Redesigning a minibinder against a DUF1642 protein

The target is a DUF1642 domain-containing protein from Bacillales: MFNINIDTSKLYSDLEKICSWEDWYKIEIDIFHTDEWPETSIERLEEDLERPVEIIEGCEWDSTTNSYDVSPEIMHLYEKTRQKVFAILEPEADEENKQHPELYGKRCIYCRIWTRDFSKQKCPKCSNELLDFPLNEWD

The starting binder has 73 residues in three helices: MREQLIKLFNLPPSEVSNEVIREVLAYFKEKLAKARELYKSDSAADKSKMHMIIGRTDFVSSVVYDILRERNQ

Structure prediction before any mutation:
């Protein structure tokens, strides 16, 4: 697992100044060190998508997956922050996502579980904050 | 694809067909190919879009595993 120290004071200060995707990219690199994350994250995720096909065809399955090579704490902060930045920089796309609640889930990044119960704010397993995770693509 | 994602997300696990699962997985494999292209870009927006694809694909993967786990019980 790739270990990163996050300067949260600098993160919050930089977020107050966000005006463009270039500002977010700088935060991604300088605060989250995303250019240092293993390049294999996509490859691992491709493997994660292959296993369900094998299971459907009768193979044994393995419930353990890890698509990112960083700690859950870092991933949770990253995803939460990116979603806030998306709402600032792409407000029309963000509002369109909210019009499709059938394509939403609430997810615990720590436990990798999800729920359709939108009234839940905390993970029933670990009590960490659940994040809203829209699947609607705006492209 | 939107219709298939709605089925994946909202139907009880026993009612989600293998065909829906295969179609969703194929779609996100295609999105990961796009993420590989975006990884090569120097554009900040492209890099952020790459991470968005990775995050959403990971979430959909976890939903599919949950469905298969429930069906195996």
């Amino acid at each position: 697992m790739f270990n990163i120290n996050i300067d949260t004071s600098k993160l919050y200060s930089d977020l107050e100044k966000i005006c463009s995707w270039e500002d977010w990219y700088k935060i991604e690199i300088d605060i989250f060190h995303t250019d240092e994350w293993p390049e294999t994250s996509i490859e691992r995720l491709e493997e994660d998508l292959e296993r369900p096909v094998e299971i459907i065809e009768g193979c044994e399955w393995d419930s353990t997956t890890n698509s990112y090579d960083v700690s859950p704490e870092i991933m949770h902060l990253y995803e939460k922050t990116r979603q806030k930045v998306f709402a600032i920089l792409e407000p029309e796309a963000d509002e369109e996502n909210k019009q499709h609640p059938e394509l939403y889930g609430k997810r615990c990044i720590y436990c990798r579980i999800w729920t359709r119960d939108f009234s839940k704010q905390k993970c029933p397993k670990c009590s960490n904050e659940l994040l809203d995770f829209p699947l609607n693509e705006w492209d | 694809m939107r219709e298939q994602l709605i089925k994946l997300f909202n139907l009880p696990p026993s009612e989600v067909s293998n065909e829906v699962i295969r179609e969703v997985l194929a779609y996100f494999k295609e999105k990961l190919a796009k993420a590989r292209e975006l990884y090569k870009s120097d554009s900040a927006a492209d890099k952020s879009k790459m991470h968005m694809i990775i995050g959403r694909t990971d979430f959909v993967s976890s939903v599919v595993y949950d469905i298969l786990r429930e069906r195996n019980q």

The site on the target includes a hydrophobic stretch (Ile42, Leu45, Leu49) edged by Glu46 and Glu50, a basic patch (Arg107, Arg112), and a tail running from Phe133 to Asp139. All structures and binding outcomes here are computed, not measured. Each trial mutates the parent sequence, meaning the best design so far.

Binder Leu32 rests against target Ile42, Leu45, Glu46 and Leu49. Does Leu32Gln enhance predicted binding? No, it is essentially unaltered, and leucine stays. Glutamine keeps all those neighbours except Ile42, which may explain the tolerance.

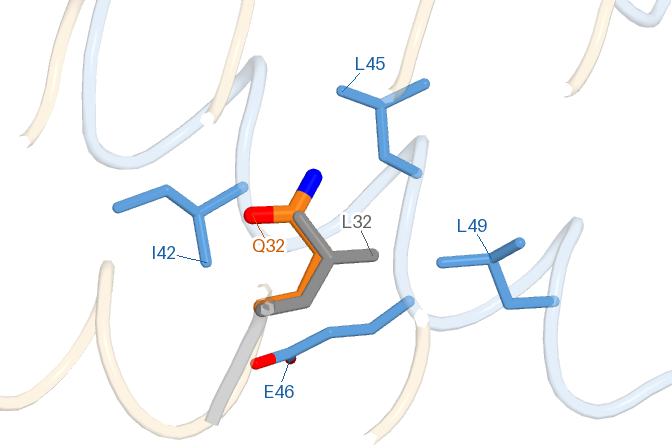
Leu32Gln, with the old side chain gray, the new one orange, and target Ile42, Leu45, Glu46 and Leu49 blue. Throughout, dashed lines are the polar contacts of just the one model drawn; the discussion ignores those that don't recur across predictions.

Binder Leu5 grazes target Leu103, while Met52 touches target Arg82 and Trp138. True or false: Leu5Val with Met52Tyr loosens predicted binding? False; it tightens, and both carry forward. Valine contacts target Leu103 and Leu135. Tyrosine meets target Phe86 and Trp138 and hydrogen-bonds to Asn97 and the Asn136 backbone. Either mutation could be responsible.

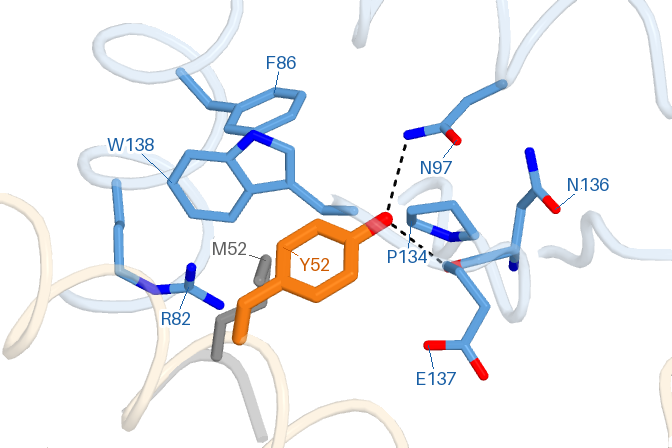
Met52Tyr near target Arg82, Phe86, Asn97, Asn136 and Trp138.

Binder Ile54 nestles among target Ile42, Leu45 and Tyr68. Is Ile54Asp bad news for predicted binding? Yes, and it is dropped. Aspartate trades those contacts for a hydrogen bond to target Ser41, probably poor compensation for putting a charge in greasy surroundings.

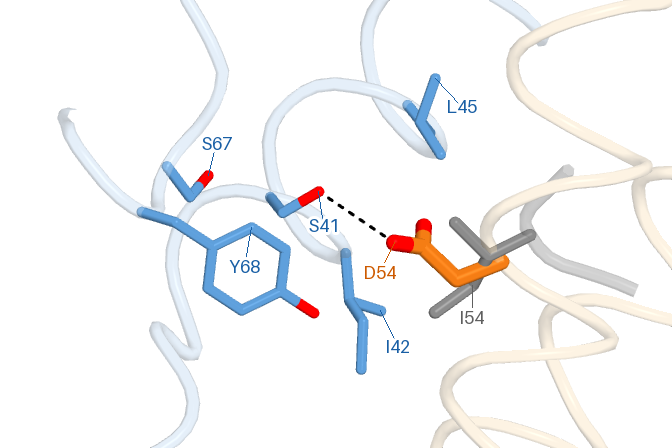
Ile54Asp among target Ser41, Ile42, Leu45 and Tyr68.

Binder Val5 touches target Leu103 and Leu135, while Lys29 and Lys31 form salt bridges with target Glu50 and Glu137, respectively. What comes of Val5Leu, Lys29His and Lys31Arg? Improved predicted binding, and a new parent sequence. Histidine hydrogen-bonds to target Glu50, arginine pairs with target Asp139, and the restored leucine makes only faint contact. The new polar pairings may suit these acidic edges, though neither is tested alone.

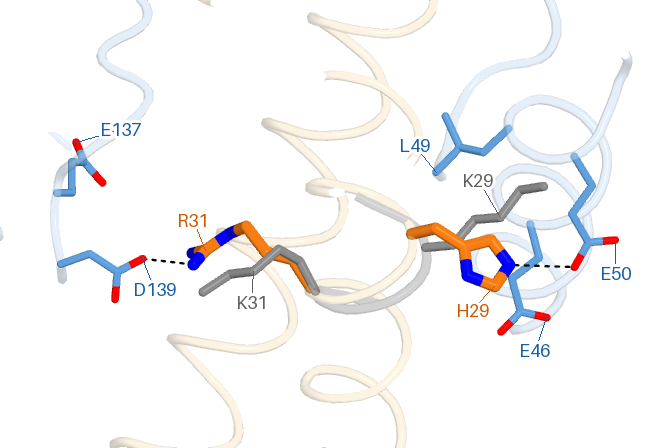
Lys29His and Lys31Arg with target Glu50, Glu137 and Asp139.

Binder Ala44 touches target Trp21, Glu22 and Tyr25; Tyr52 meets target Asn136 and Trp138; Ile54 meets target Ile42 and Tyr68. Do Ala44Leu, Tyr52Met and Ile54Leu enhance modelled binding? No, it is about the same, so none is kept. Leu44 contacts target Tyr25 and Ile29, Met52 returns to target Arg82, and Leu54 adds target Leu45, plausibly preserving the hydrophobic fit.

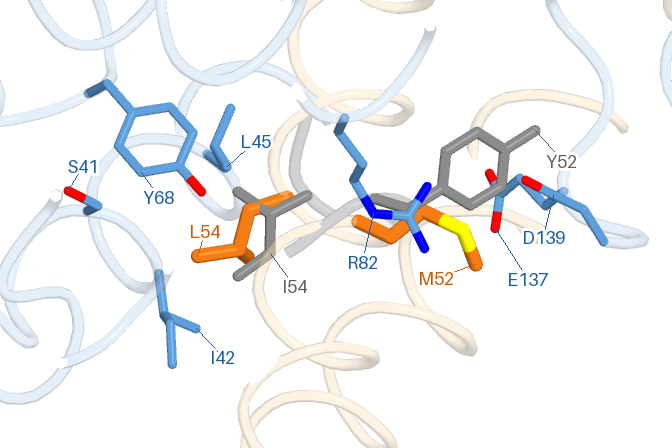
Tyr52Met and Ile54Leu with target Ile42, Leu45, Tyr68 and Arg82.

Binder Phe28 brushes target Leu49, Leu68 touches target Ile56, and Phe59 lies against target Gly105, Arg107, Trp114, Phe133 and Leu135. True or false: Phe28Asn, Phe59Tyr and Leu68Tyr weaken predicted binding? True, and they are discarded. Asn28 contacts target Leu49, and the binder's Tyr68 engages target Ile56 and Glu57, but Tyr59 retains only target Arg107 and Phe133. Its hydroxyl may fit poorly, although the blame could be shared.

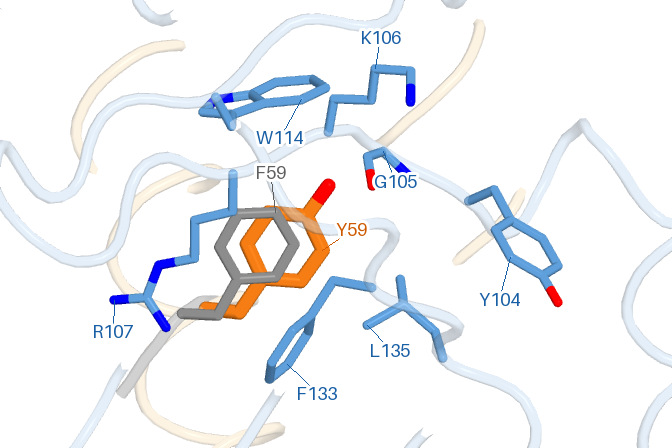
Phe59Tyr among target Gly105, Arg107, Trp114, Phe133 and Leu135.

Binder Leu25 leans on target Leu49. Is Leu25Met bad news for computed binding? No, it's good news, and joins the parent sequence. Methionine also reaches target Ile56, while binder Tyr65 gains a hydrogen bond to target Arg51. A longer, flexible side chain seems to suit this nonpolar surface.

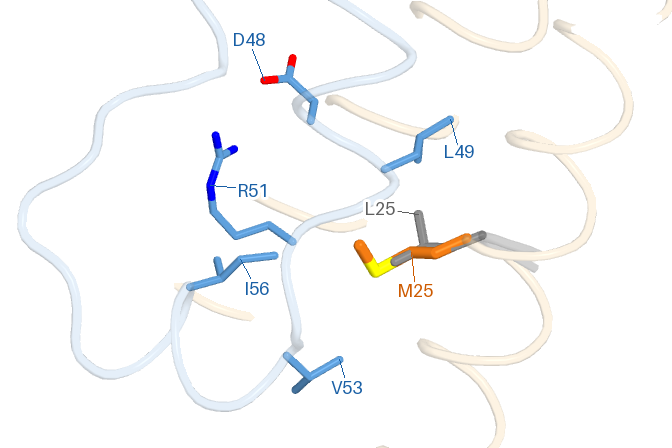
Leu25Met near target Leu49, Arg51 and Ile56.

Binder Tyr27 hydrogen-bonds to target Glu137, and Lys47 lies against target Tyr25. How do Tyr27Val and Lys47Met fare? Predicted binding is impaired, so neither stays. Valine has no lasting contact, and methionine only skims target Thr34 and Asp35. Binder Arg56 also loses hydrogen bonds to the target tail's backbone, suggesting a looser hold there.

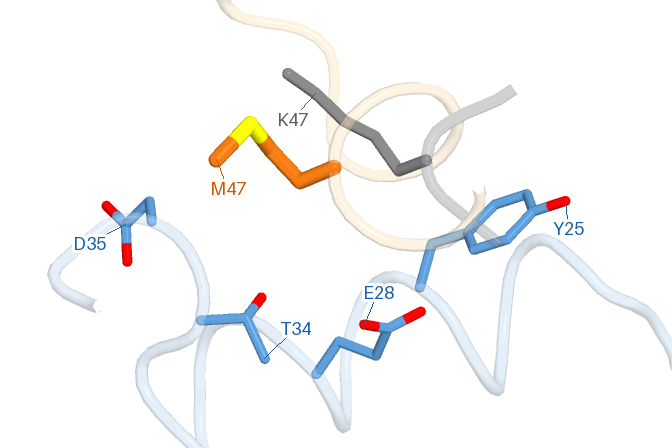
Lys47Met with target Tyr25, Thr34 and Asp35.

Binder Arg36 touches target Ile42 and pairs with Glu46, while His51 touches target Tyr78. Do Arg36Met and His51Tyr enhance predicted binding? No, it is greatly diminished, and both are dropped. Methionine keeps the Ile42 contact without the salt bridge, and tyrosine hydrogen-bonds to target Thr34. Lost charge, added bulk or both could be at fault.

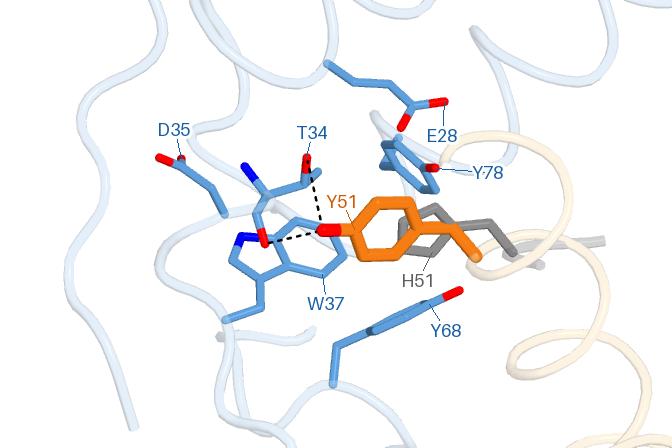
His51Tyr near target Thr34, Tyr68 and Tyr78.

Binder Leu5 grazes target Leu103 and Leu135, while Asp58 hydrogen-bonds to target Ser67 and forms salt bridges with Arg107 and Arg112. True or false: Leu5Ile with Asp58Ala weakens modelled binding? True, by a wide margin, so the parent sequence stands. Isoleucine finds no steady partner, and alanine touches target Leu45 and Tyr68. Depriving the basic patch of an acidic partner is a likely cost.

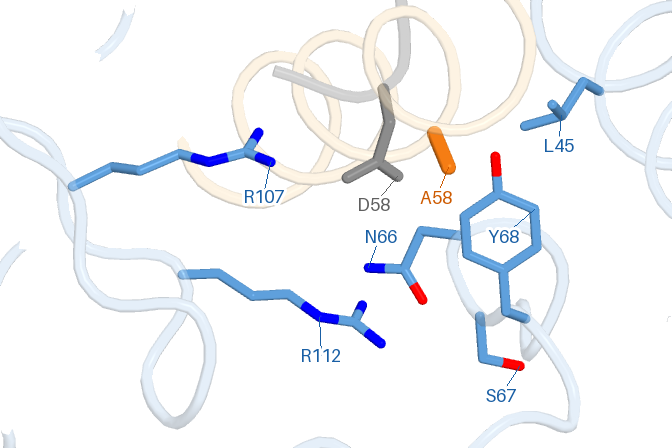
Asp58Ala with target Leu45, Ser67, Arg107 and Arg112.

Binder His51 contacts target Tyr78, and Arg71 pairs with target Glu57. Are His51Phe and Arg71Met bad news for predicted binding? Yes, and neither is kept. Phenylalanine meets target Glu28, Thr34, Trp37 and Pro38, while methionine disengages. Again a larger ring at 51 accompanies a lost salt bridge, so their effects cannot be separated.

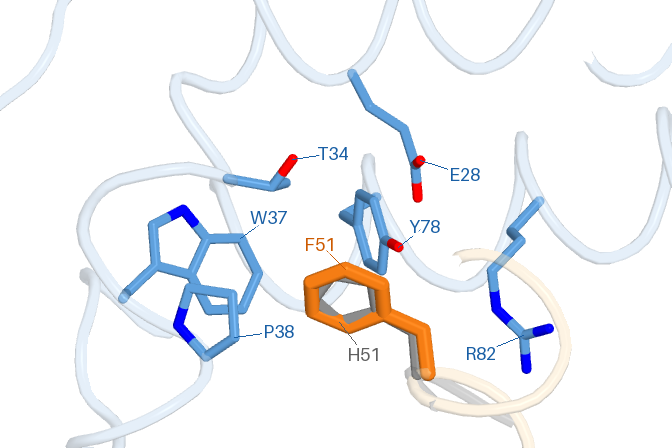
His51Phe among target Glu28, Thr34, Trp37 and Pro38.

Binder Tyr52 touches target Phe86 and Trp138 and bonds to the Asn136 backbone. What is the outcome of Tyr52Gln? Roughly unchanged predicted binding, so tyrosine remains. Glutamine settles against target Arg82 instead, suggesting that the ring is dispensable here.

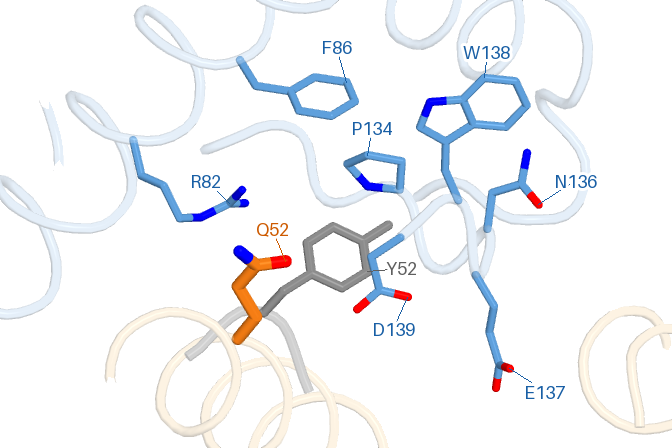
Tyr52Gln near target Arg82, Phe86, Asn136 and Trp138.

Binder Tyr27 bonds to target Glu137, while Ser62 scarcely reaches target Arg107 and Arg112. Do Tyr27Lys and Ser62Tyr enhance computed binding? No, it falls sharply, and both are discarded. Lysine makes no stable contact, and Tyr62 presses on target Arg112. Binder Asp58 loses its bridge to target Arg107, so crowding of the basic patch may compound the loss at 27.

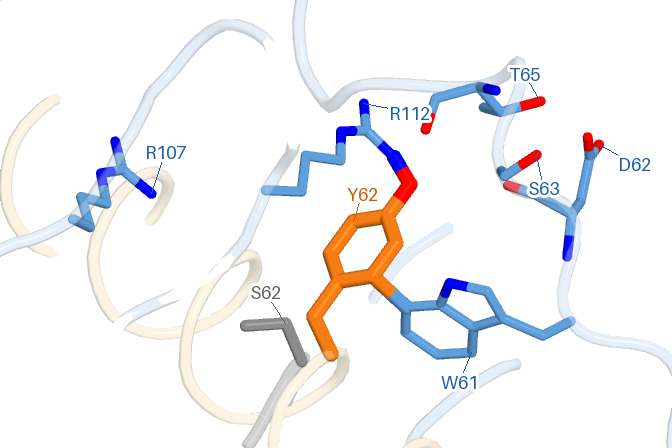
Ser62Tyr beside target Trp61, Arg107 and Arg112.

Binder Arg2 touches target His100 and Leu103, and Phe28 brushes target Leu49. True or false: Arg2His with Phe28Tyr loosens predicted binding? False; it tightens, and both enter the parent sequence. Histidine contacts target Leu103 and Leu135 and hydrogen-bonds to Asn136. Tyr28 bonds to target Glu137 as binder Tyr27 lets go. Together they may secure the tail better.

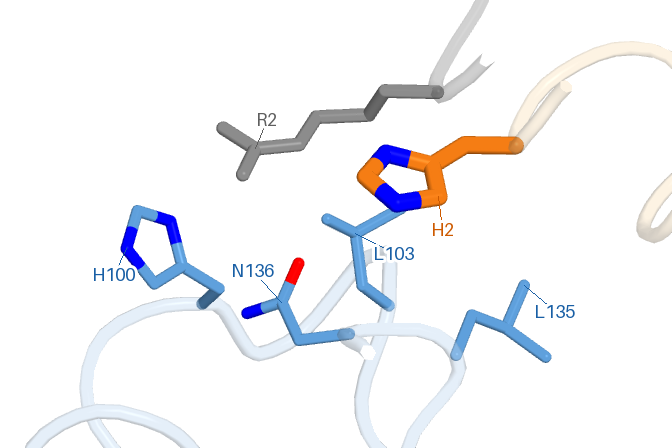
Arg2His with target His100, Leu103, Leu135 and Asn136.

Binder Leu5 touches target Leu135, Asn10 skims target Trp114 and Arg116, and Ile21 meets target Val53. Are Leu5Phe, Asn10Tyr and Ile21Tyr bad news for modelled binding? Yes, very bad, and all are dropped. Phenylalanine keeps target Leu135, while Tyr10 and Tyr21 hydrogen-bond to the target backbone at Glu102 and Arg51, respectively. These contacts don't explain so large a decline.

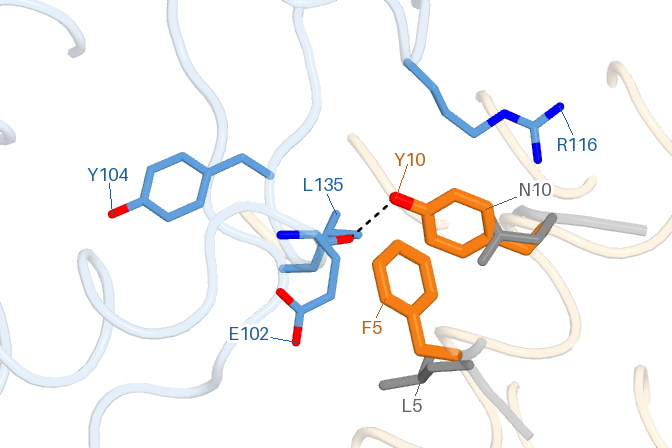
Asn10Tyr and Leu5Phe near target Glu102, Arg116 and Leu135, with the old binder overlaid on the new pose.

Binder Leu5 touches target Leu135, Arg31 bridges target Glu137 and Asp139, and Phe59 contacts target Arg107, Arg112 and Phe133. What results from Leu5Phe, Arg31Leu and Phe59Met? Severely impaired predicted binding, so none stays. Phe5 and Leu31 lack steady contacts, and Met59 loses target Arg112. The missing salt bridges and thinner packing probably both matter.

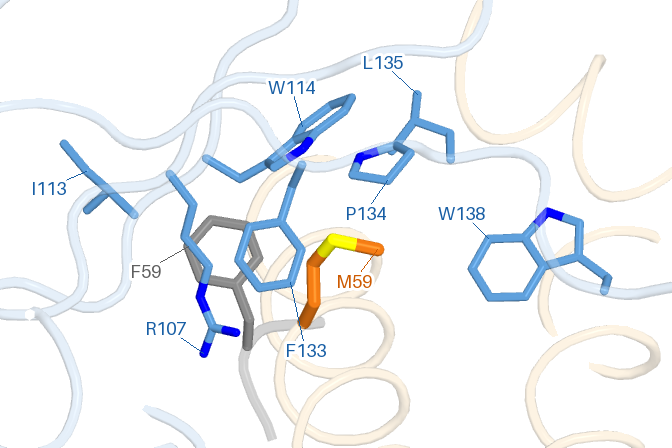
Phe59Met among target Arg107, Trp114, Phe133 and Leu135.

Binder Ile21 rests on target Val53, and Arg69 sits near the like-charged target Arg112. Do Ile21Phe and Arg69Met enhance predicted binding? No, it is diminished, and the parent sequence stands. Phenylalanine shifts to target Ile56, and methionine grazes target Ile55 and Trp61. Any relief from repulsion may be outweighed by contacts lost elsewhere, including binder Leu68 with target Glu57.

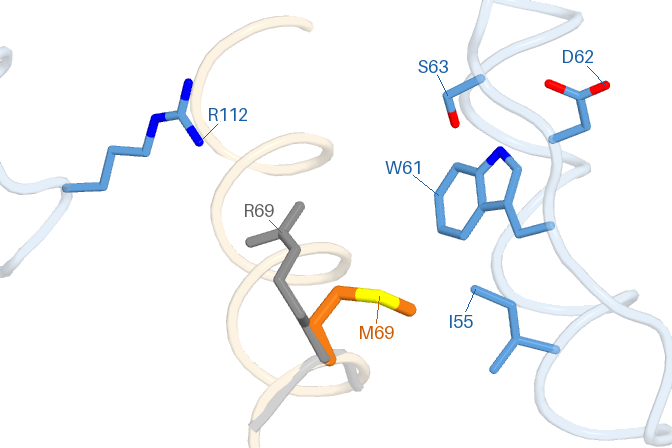
Arg69Met near target Ile55, Trp61 and Arg112.

The best design carries Arg2His, Leu25Met, Phe28Tyr, Lys29His, Lys31Arg and Met52Tyr, and is predicted to bind far better than the start, with a confidently modelled interface: MHEQLIKLFNLPPSEVSNEVIREVMAYYHERLAKARELYKSDSAADKSKMHYIIGRTDFVSSVVYDILRERNQ

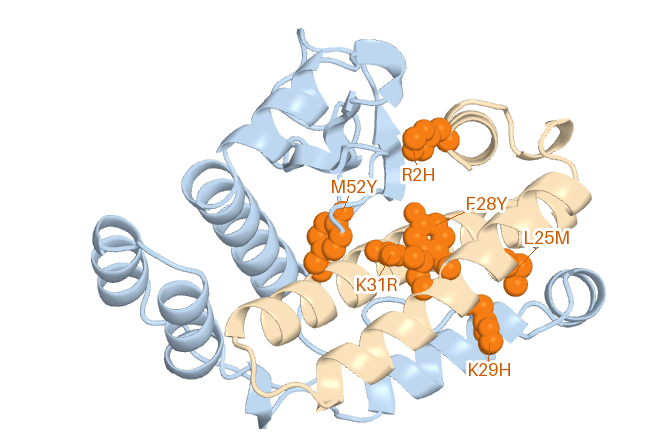
The final complex, with the target pale blue, the binder pale orange and the changed side chains as orange spheres.

The predictions favor nonpolar side chains against the target's hydrophobic stretch, notably methionine at binder position 25 and isoleucine or leucine at 54. At the basic patch, they favor binder Asp58, Phe59 and a small residue at 62. For the target's acidic edges and tail, they favor arginines at binder positions 31, 36 and 71, with hydrogen-bonding side chains at 2, 28, 29 and 56. Binder positions 32 and 52 tolerate glutamine.

The clearest thing to avoid is aspartate at binder position 54. Less certainly, because these mutations come in groups, the predictions discourage removing salt bridges, replacing binder Tyr27 or Phe59, and introducing large aromatic rings at binder positions 5, 21, 51 and 62.